The site considered here, on a β-barrel outer membrane protein from Larkinella, posed a mixed chemical problem. It combined acidic and basic side chains with polar loops and an exposed tyrosine, so a binder had to satisfy charged groups while also covering nonpolar surface. The binder was a 125-residue nanobody, numbered sequentially rather than by an antibody scheme. All structures and outcomes came from computational prediction, not laboratory measurement.

Target sequence: MIQLNCIMRRGIVVGVFFLLTSASTLFAQQRWSAGPRIGVNVSSLYGKSSYYNAKAGLVAGAFVSYSAINHFGISADVLYSQRGGKYNNPGDRSSHVQHLNYLEIPVVARYYLTLSGNFRPNLFIGPSLGVLLNSKRTDAINQGQSYPDSKTNEEFEPLDLGATGGFQANFKVKNKQRFLIDARYNLGLTNVRVNSSPWLGNSTFSFTLGYSFGIGRRY

Starting nanobody: QVQLVESGGGLVQTGGSLRLSCAASGRTFGINSMGWFRQAPGKEREFVSSIFWLTGTTFYANSVKGRFTISRDNAKNTVYLQMNSLKAEDTAVYYCAARLIGIGRSKDEDGYVYWGQGTQVTVSS

Predicted complex (target, then binder):
């Protein structure tokens, strides 16, 4: 598990680096932007007979975005995303907090509701790839007895394939600088648990604030 | 200390089924996974199946995948191994074992520190 996760992380980093370097050659042409974002997650694990409830977490990272002269754009993020859920099964008097921390890479198409101006609200949708960085179980209770925190990497798949969609409010601040308010939902479409364990998927709502820096010449 | 007591072994014909039980007692907090291992005469003990104590995540040896099912009853601190479509090669002494948090991996014998006395399973003709 750990060795596979290291290899997968190295491949993802190389892939992201290639995408970023390729995008830099396009920056000399027009309408690119990049910047950081930070925010909060409200996440859960969904599935048949799941006992998981919402868990708060942090999300932070960077993005790159291209805005065409029509209504359309495309963007990609590299995000550190704290996910998981709070497990509570009253029947067994058991509970715990499951932490699943991912490197998340959504790639989304955007539809801007305005062509230009100080306010450019947009809708977006696209696939996402999550690479599990670590997982742990905390605050575990079973039949009224406390259990030590434990690493759970052995129990979870290294990859999470999903779909992301949402809305962004996009405000001009200065020349080539924009403030972003982003609300998004990521739905995991693959089982996060290993082997033939009962199916669970990630379900994550994210609210982020971002700052966008325009790059290259802009008309 | 954790004590493990197996039951349910016996003699069965090829194609038959048995259900093994392993009851855990004592200080069961800190158990990460429980598993079944088996040892045929003249052979080394081998992994059969394991289950994570708190979540029910399961693992199986390739030789038993699809035929054996491991499960747990959290309220009774008991792990079960349902063995279906039994073959002569499944004849062995089956041992229940428990692995503590922070030690080894769920498939590796070396991480299991508590062991039962074993129960004989014999598959004939």
């Amino acid at each position: 598990m750990i060795q596979l996760n290291c290899i997968m992380r190295r491949g993802i980093v190389v892939g992201v680096f290639f995408l970023l370097t390729s995008a830099s050659t396009l920056f000399a042409q027009q309408r690119w932007s990049a910047g950081p974002r930070i925010g909060v997650n409200v996440s859960s694990l969904y599935g048949k007979s799941s006992y998981y409830n919402a868990k708060a977490g942090l999300v932070a990272g960077a993005f790159v975005s291209y805005s065409a002269i029509n209504h359309f754009g495309i963007s990609a993020d590299v995000l550190y995303s704290q996910r998981g859920g709070k497990y509570n099964n009253p029947g067994d008097r058991s509970s715990h907090v499951q932490h699943l921390n991912y490197l998340e890479i959504p790639v989304v198409a955007r539809y801007y509701l305005t062509l230009s101006g100080n306010f450019r609200p947009n809708l977006f949708i696209g696939p996402s790839l999550g690479v599990l960085l670590n997982s742990k179980r905390t605050d575990a209770i079973n039949q009224g007895q406390s259990y030590p925190d434990s690493k759970t990497n052995e129990e979870f798949e290294p990859l999470d394939l999903g779909a992301t969609g949402g809305f962004q409010a996009n405000f001009k601040v200065k020349n080539k600088q924009r403030f972003l308010i982003d609300a998004r939902y990521n739905l995991g479409l693959t089982n996060v648990r290993v082997n033939s364990s009962p199916w669970l998927g990630n379900s994550t709502f994210s609210f982020t604030l971002g700052y966008s820096f325009g790059i290259g010449r802009r008309y | 200390q954790v004590q493990l007591v197996e039951s349910g072994g016996g003699l069965v014909q090829t194609g038959g089924s048995l259900r093994l039980s392993c009851a855990a007692s004592g200080r069961t907090f800190g158990i990460n996974s429980m598993g079944w291992f088996r040892q045929a005469p003249g052979k080394e003990r081998e992994f059969v199946s394991s289950i994570f104590w708190l979540t029910g995540t399961t693992f199986y040896a390739n030789s038993v995948k699809g035929r054996f099912t491991i499960s747990r009853d959290n309220a009774k601190n008991t792990v079960y191994l349902q063995m279906n479509s039994l073959k002569a090669e499944d004849t062995a002494v089956y041992y229940c074992a428990a692995r503590l948090i922070g030690i080894g991996r769920s498939k590796d014998e070396d991480g299991y520190v508590y062991w039962g006395q074993g129960t004989q399973v014999t598959v004939s003709s």

In the starting model, the nanobody's CDR1 and CDR2 loops met target Tyr147, while CDR2 and CDR3 met target Glu154 and Glu155. Each variant was compared with the baseline, the best design up to that point.

## Variant 1

Gly30Phe in CDR1 was computed to be unfavorable. Glycine had only grazed target Tyr147 and Pro148, and the variant could not be placed reliably. The loop may have lacked room for a ring or needed glycine's backbone freedom.

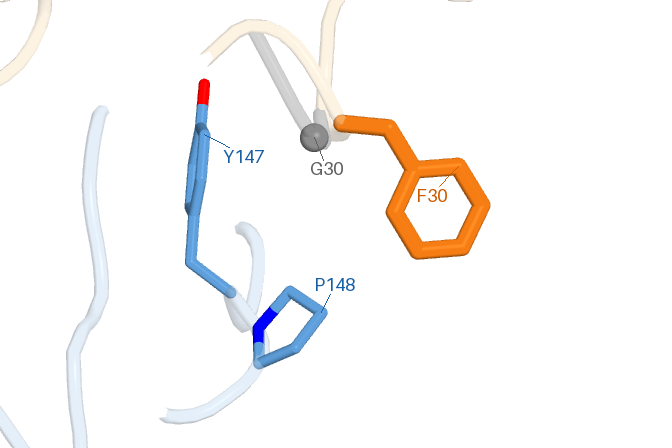
Gly30Phe near target Tyr147 and Pro148, with the old side chain in gray, the new in orange and target residues in blue. Dashes in these pictures mark polar contacts in a single prediction; the description keeps to bonds found in a majority of the models.

## Variant 2

With Ser106Asp in CDR3, predicted affinity fell sharply. Serine had hydrogen-bonded to target Glu154 through both backbone and side chain, whereas the variant had no dependable binding geometry. Repulsion between neighboring carboxylates was a likely cause.

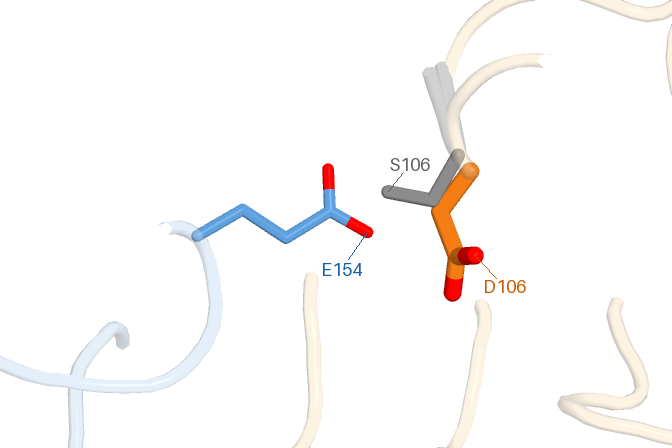
Ser106Asp beside target Glu154.

## Variant 3

Ile31Thr + Phe59His was computed to be strongly unfavorable. Ile31 in CDR1 had merely brushed target Tyr147, but Phe59 in CDR2 had rested against target Glu154, Val194 and Asn195. The new complex was uncertain. Polar histidine may have covered that patch poorly, although neither mutation was tested alone.

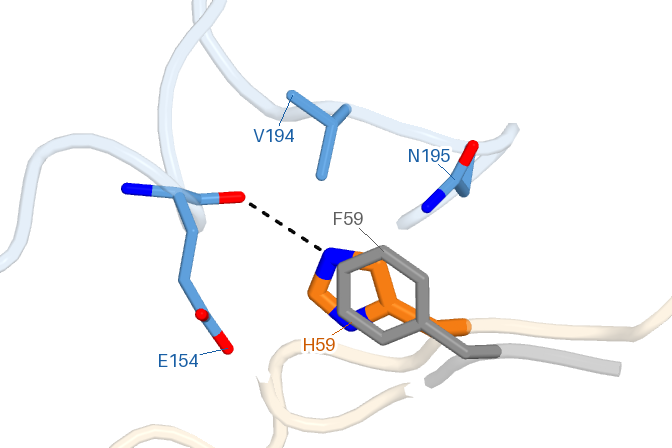
Phe59His with target Glu154, Val194 and Asn195.

## Variant 4

Predicted affinity decreased greatly with Phe29Asp + Leu54Ser. Phe29 in CDR1 and Leu54 in CDR2 had both leaned on target Tyr147, with leucine also reaching target Arg137 and Asn142. No reliable pose emerged, plausibly because small polar groups could not replace this nonpolar cover.

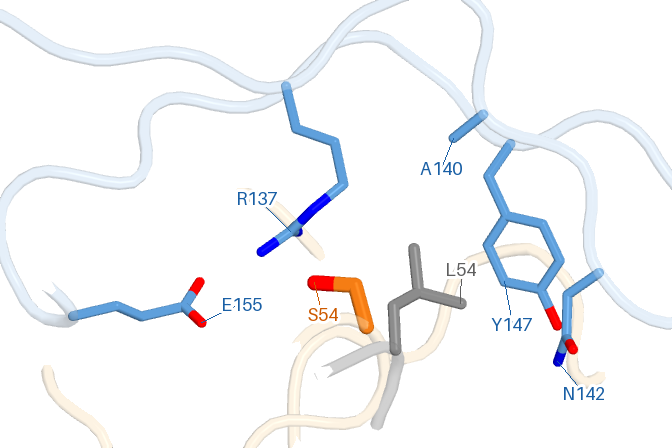
Leu54Ser, overlaid on the baseline pose, with target Arg137, Ala140, Asn142, Tyr147 and Glu155.

## Variant 5

Phe29Lys + Ser106Ile lowered predicted affinity. The pair removed a ring from beside target Tyr147 and replaced the hydroxyl facing target Glu154 with a branched hydrocarbon. Either could have contributed, and the variant's placement was too uncertain to show new contacts.

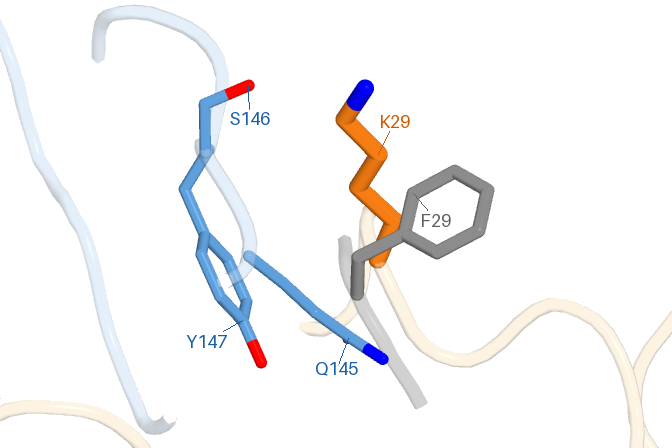
Phe29Lys near target Gln145, Ser146 and Tyr147.

## Variant 6

For Leu54Ile + Thr55Val, both in CDR2, predicted affinity fell steeply, and no convincing complex formed. Valine resembles threonine in shape but could not supply its hydrogen bond to target Glu155. Isoleucine also altered the branching beside target Arg137, Asn142 and Tyr147, so the loss could have been shared.

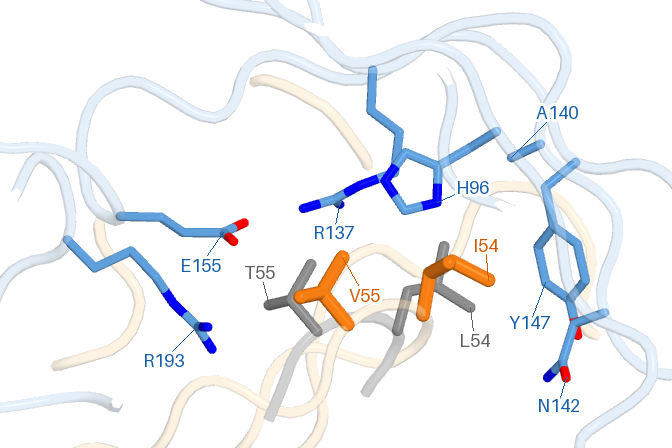
Leu54Ile + Thr55Val with target His96, Arg137, Ala140, Asn142, Tyr147, Glu155 and Arg193.

## Variant 7

Thr28Glu + Ile31Tyr in CDR1 was computed to be unfavorable. Both original residues had only skirted target Tyr147, and Thr28 also target Gln145. The variant's pose was unresolved, and such faint contacts did not explain the decline.

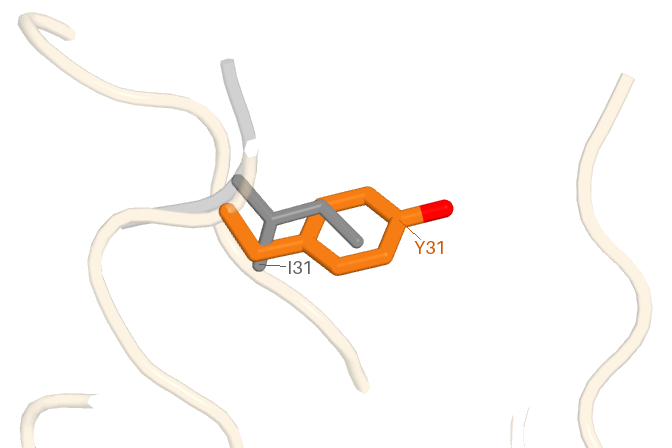
Ile31Tyr, with no target residue close enough to be drawn.

## Variant 8

With Thr55Ser + Ser106Ala, predicted affinity rose, and this variant became the baseline. Ser55 kept the hydrogen bond to target Glu155, while Ala106 retained only the backbone bond to target Glu154. Nanobody Arg105 settled against Glu154, although framework Asn74 lost bonds to target Asp92 and Gln143. Smaller side chains may have eased the fit around the glutamates, but their separate contributions were unknown.

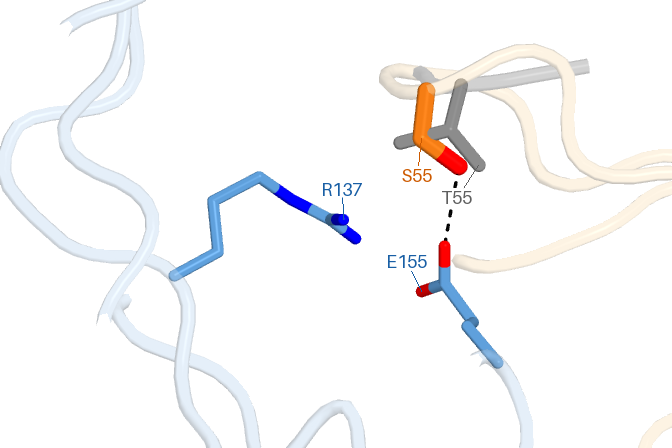
Thr55Ser with target Arg137 and Glu155.

## Variant 9

Leu54His caused a large decrease in predicted affinity. Leucine had nestled among target Arg137, Asn142 and Tyr147, and with histidine the nanobody found no trustworthy position. A flat, polar ring probably suited this space less well than an aliphatic chain.

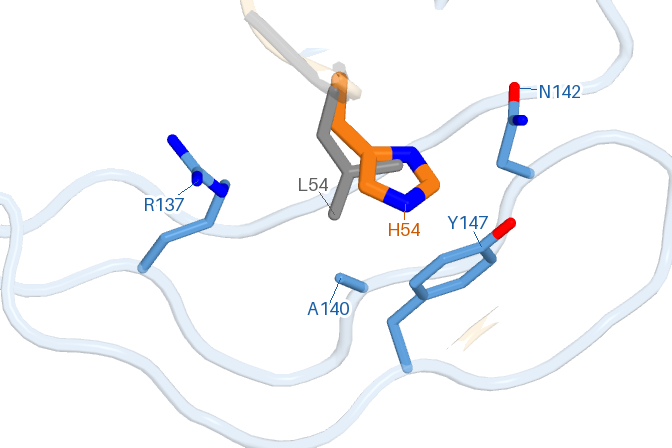
Leu54His, superposed on the baseline pose, with target Arg137, Ala140, Asn142 and Tyr147.

## Variant 10

Predicted affinity fell with Gly104Thr + Arg105Asn in CDR3. Position 104 remained at the fringe of target Glu154, and Asn105 made a backbone hydrogen bond to it in place of arginine's packing. Losing positive charge near the glutamate, or glycine's flexibility, may have outweighed that bond.

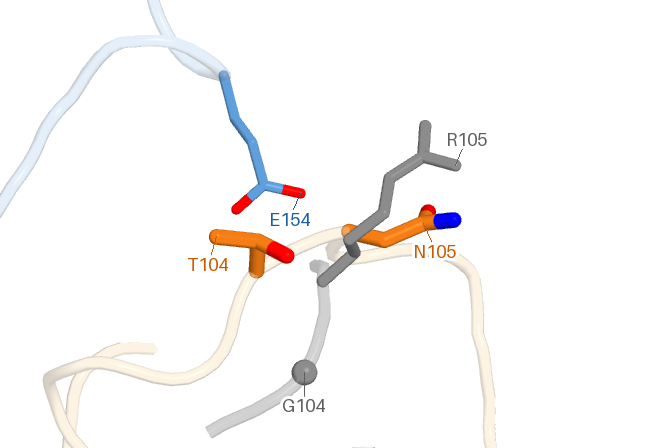
Gly104Thr + Arg105Asn beside target Glu154.

## Variant 11

Phe52Trp in CDR2 was computed to be highly unfavorable. Phenylalanine had lain against target Glu154 and Glu155, and the tryptophan variant could not be positioned with confidence. The larger indole probably crowded these residues.

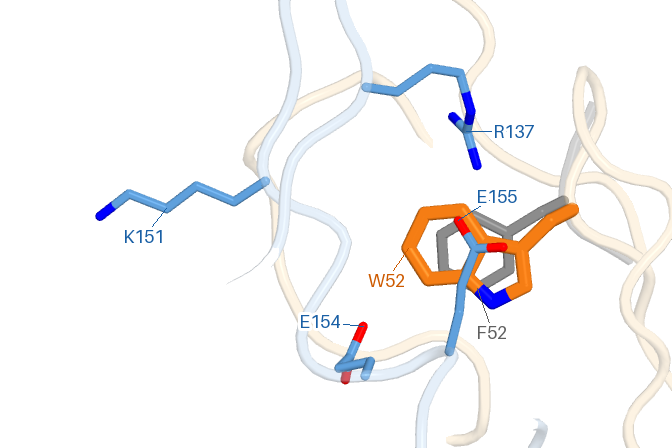
Phe52Trp with target Arg137, Lys151, Glu154 and Glu155.

## Variant 12

Asn32Tyr + Thr58Val increased predicted affinity, and both mutations were carried forward. Asn32 in CDR1 had made no consistent contact, whereas tyrosine hydrogen-bonded to target Glu155 and the backbone of target Lys151. Position 58 in CDR2 stayed peripheral, near target Asn195. Nanobody Phe29 shifted from target Gln145 toward Ser146 and Pro148, and Asn74 regained its backbone bond to target Gln143. Tyrosine's longer reach was a plausible source of the gain, but it was not isolated.

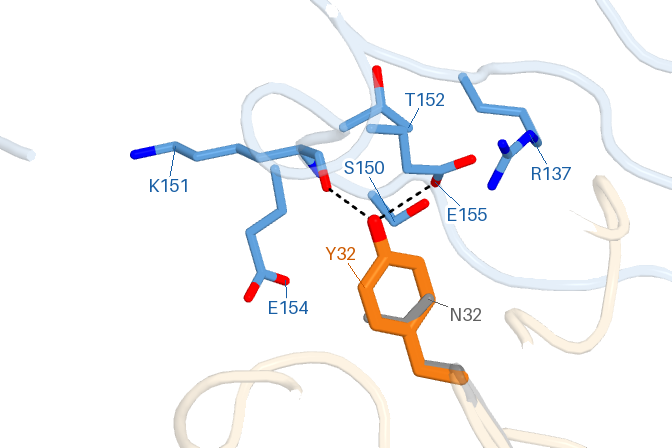
Asn32Tyr with target Arg137, Ser150, Lys151, Thr152, Glu154 and Glu155.

## Variant 13

Under Ile31Leu + Ser55Gly, predicted affinity dropped markedly and the binding mode became unclear. Ile31 had been marginal to target Tyr147, but Ser55 had bonded to target Glu155 and, through its backbone, to target Arg193. Glycine removed the hydroxyl and may have loosened CDR2, although Ile31Leu could also have mattered.

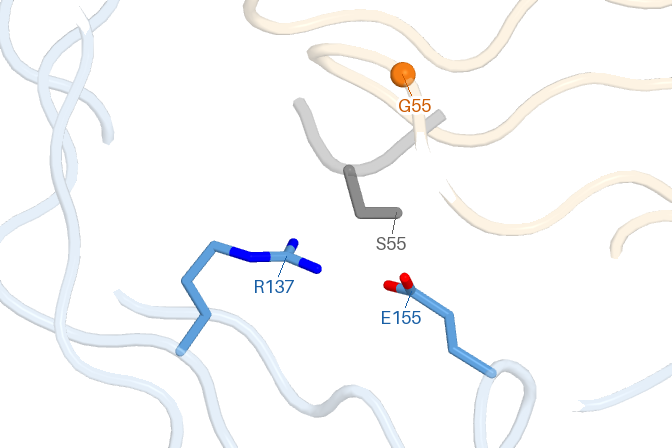
Ser55Gly, laid onto the baseline pose, with target Arg137 and Glu155.

## Variant 14

Gly30Thr + Thr57Ser was computed to be very unfavorable. Thr57 in CDR2 had hydrogen-bonded to target Glu155 and Arg193, whereas serine only rested against Glu155. Threonine's methyl group may have oriented the hydroxyl. Meanwhile position 30 lost its faint contact with target Tyr147, and nanobody Phe29 slid back toward target Gln145, so a CDR1 disturbance was also possible.

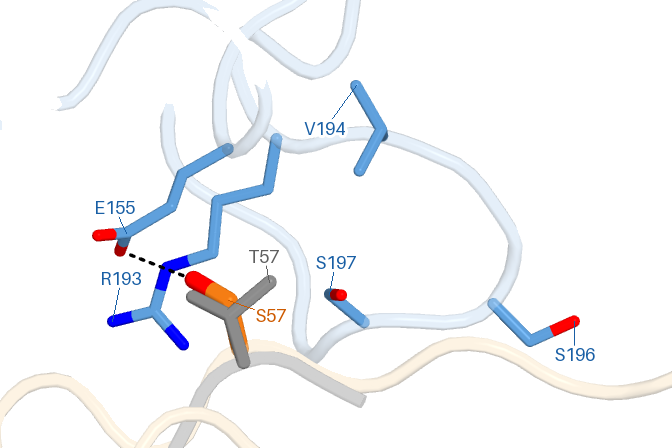
Thr57Ser with target Glu155, Arg193, Val194, Ser196 and Ser197.

## Variant 15

Leu54Ile, this time alone, decreased predicted affinity. Isoleucine kept leucine's partners and added target His96. However, nanobody Tyr32 lost its bond to target Glu155, and Phe29 left target Ser146 and Pro148. Branching nearer the backbone may have displaced the neighboring loop.

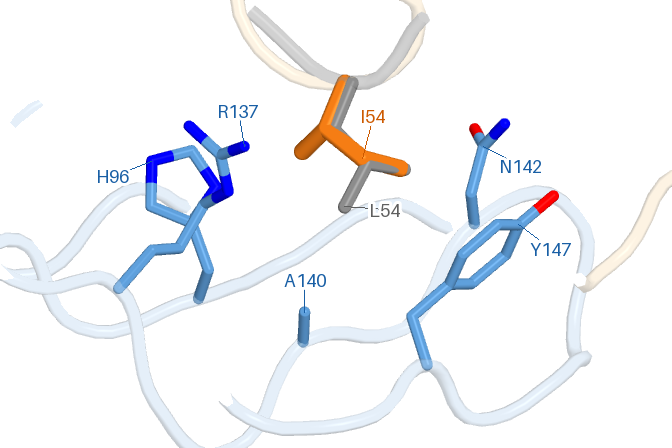
Leu54Ile with target His96, Arg137, Ala140, Asn142 and Tyr147.

## Variant 16

Predicted affinity fell substantially with Tyr32Ser + Ser55Val, and no credible pose remained. Both original side chains had hydrogen-bonded to target Glu155. Serine was probably too short to substitute for tyrosine, and valine had no hydroxyl, so the pair likely deprived the carboxylate of donors.

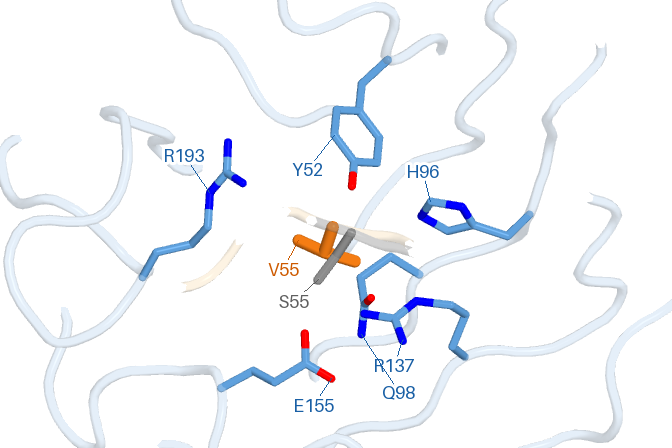
Ser55Val with target Tyr52, His96, Gln98, Arg137, Glu155 and Arg193.

## Variant 17

Phe52Val was computed to be favorable and was retained. Valine still contacted target Glu155 but no longer Glu154, which nanobody Phe59 now met. Val58 gained a backbone hydrogen bond to target Ser197, while Phe29 withdrew from target Ser146 and Pro148. Together with the tryptophan result, this suggested that less bulk at position 52 let CDR2 seat better.

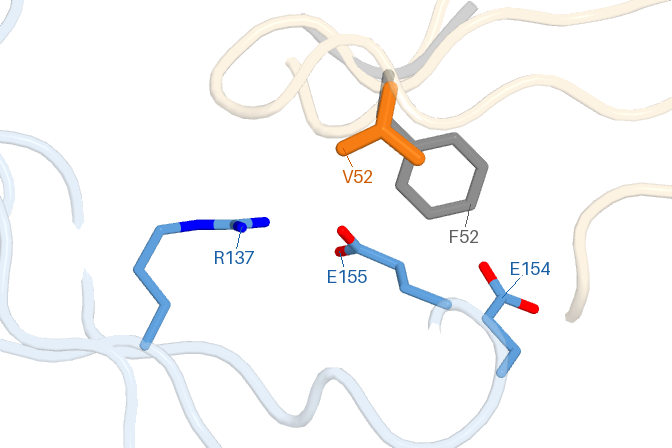
Phe52Val with target Arg137, Glu154 and Glu155.

## Final design and site preferences

The best design carried Asn32Tyr + Phe52Val + Thr55Ser + Thr58Val + Ser106Ala. Its interface was modelled confidently, and its predicted affinity was far above that of the starting nanobody.

Final nanobody: QVQLVESGGGLVQTGGSLRLSCAASGRTFGIYSMGWFRQAPGKEREFVSSIVWLSGTVFYANSVKGRFTISRDNAKNTVYLQMNSLKAEDTAVYYCAARLIGIGRAKDEDGYVYWGQGTQVTVSS

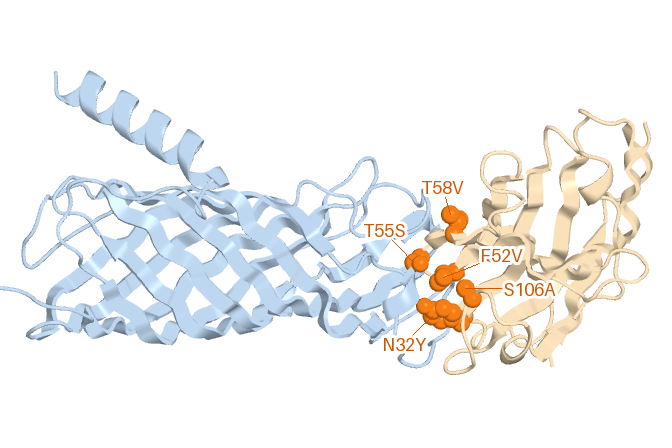
The whole final complex, with the target in pale blue, the nanobody in pale orange and side chains differing from the start as orange spheres.

The predictions favored surrounding target Glu155 with hydroxyl donors from nanobody Tyr32, Ser55 and Thr57, with a compact valine at position 52. Target Glu154 was held by a salt bridge from Arg99, which was never varied, and by the backbone of a small, uncharged residue at position 106. Target Tyr147 was covered by Phe29, the untested Trp53, and Leu54, where leucine was preferred even to isoleucine. Nanobody Phe59 supplied nonpolar contact with target Val194.

The predictions disfavored an acidic residue at position 106, tryptophan at 52, histidine at 54 and replacement of Gly30. Variants that removed the hydroxyl at 55 or the ring at 29 also fared worse, although that evidence came only from paired mutations.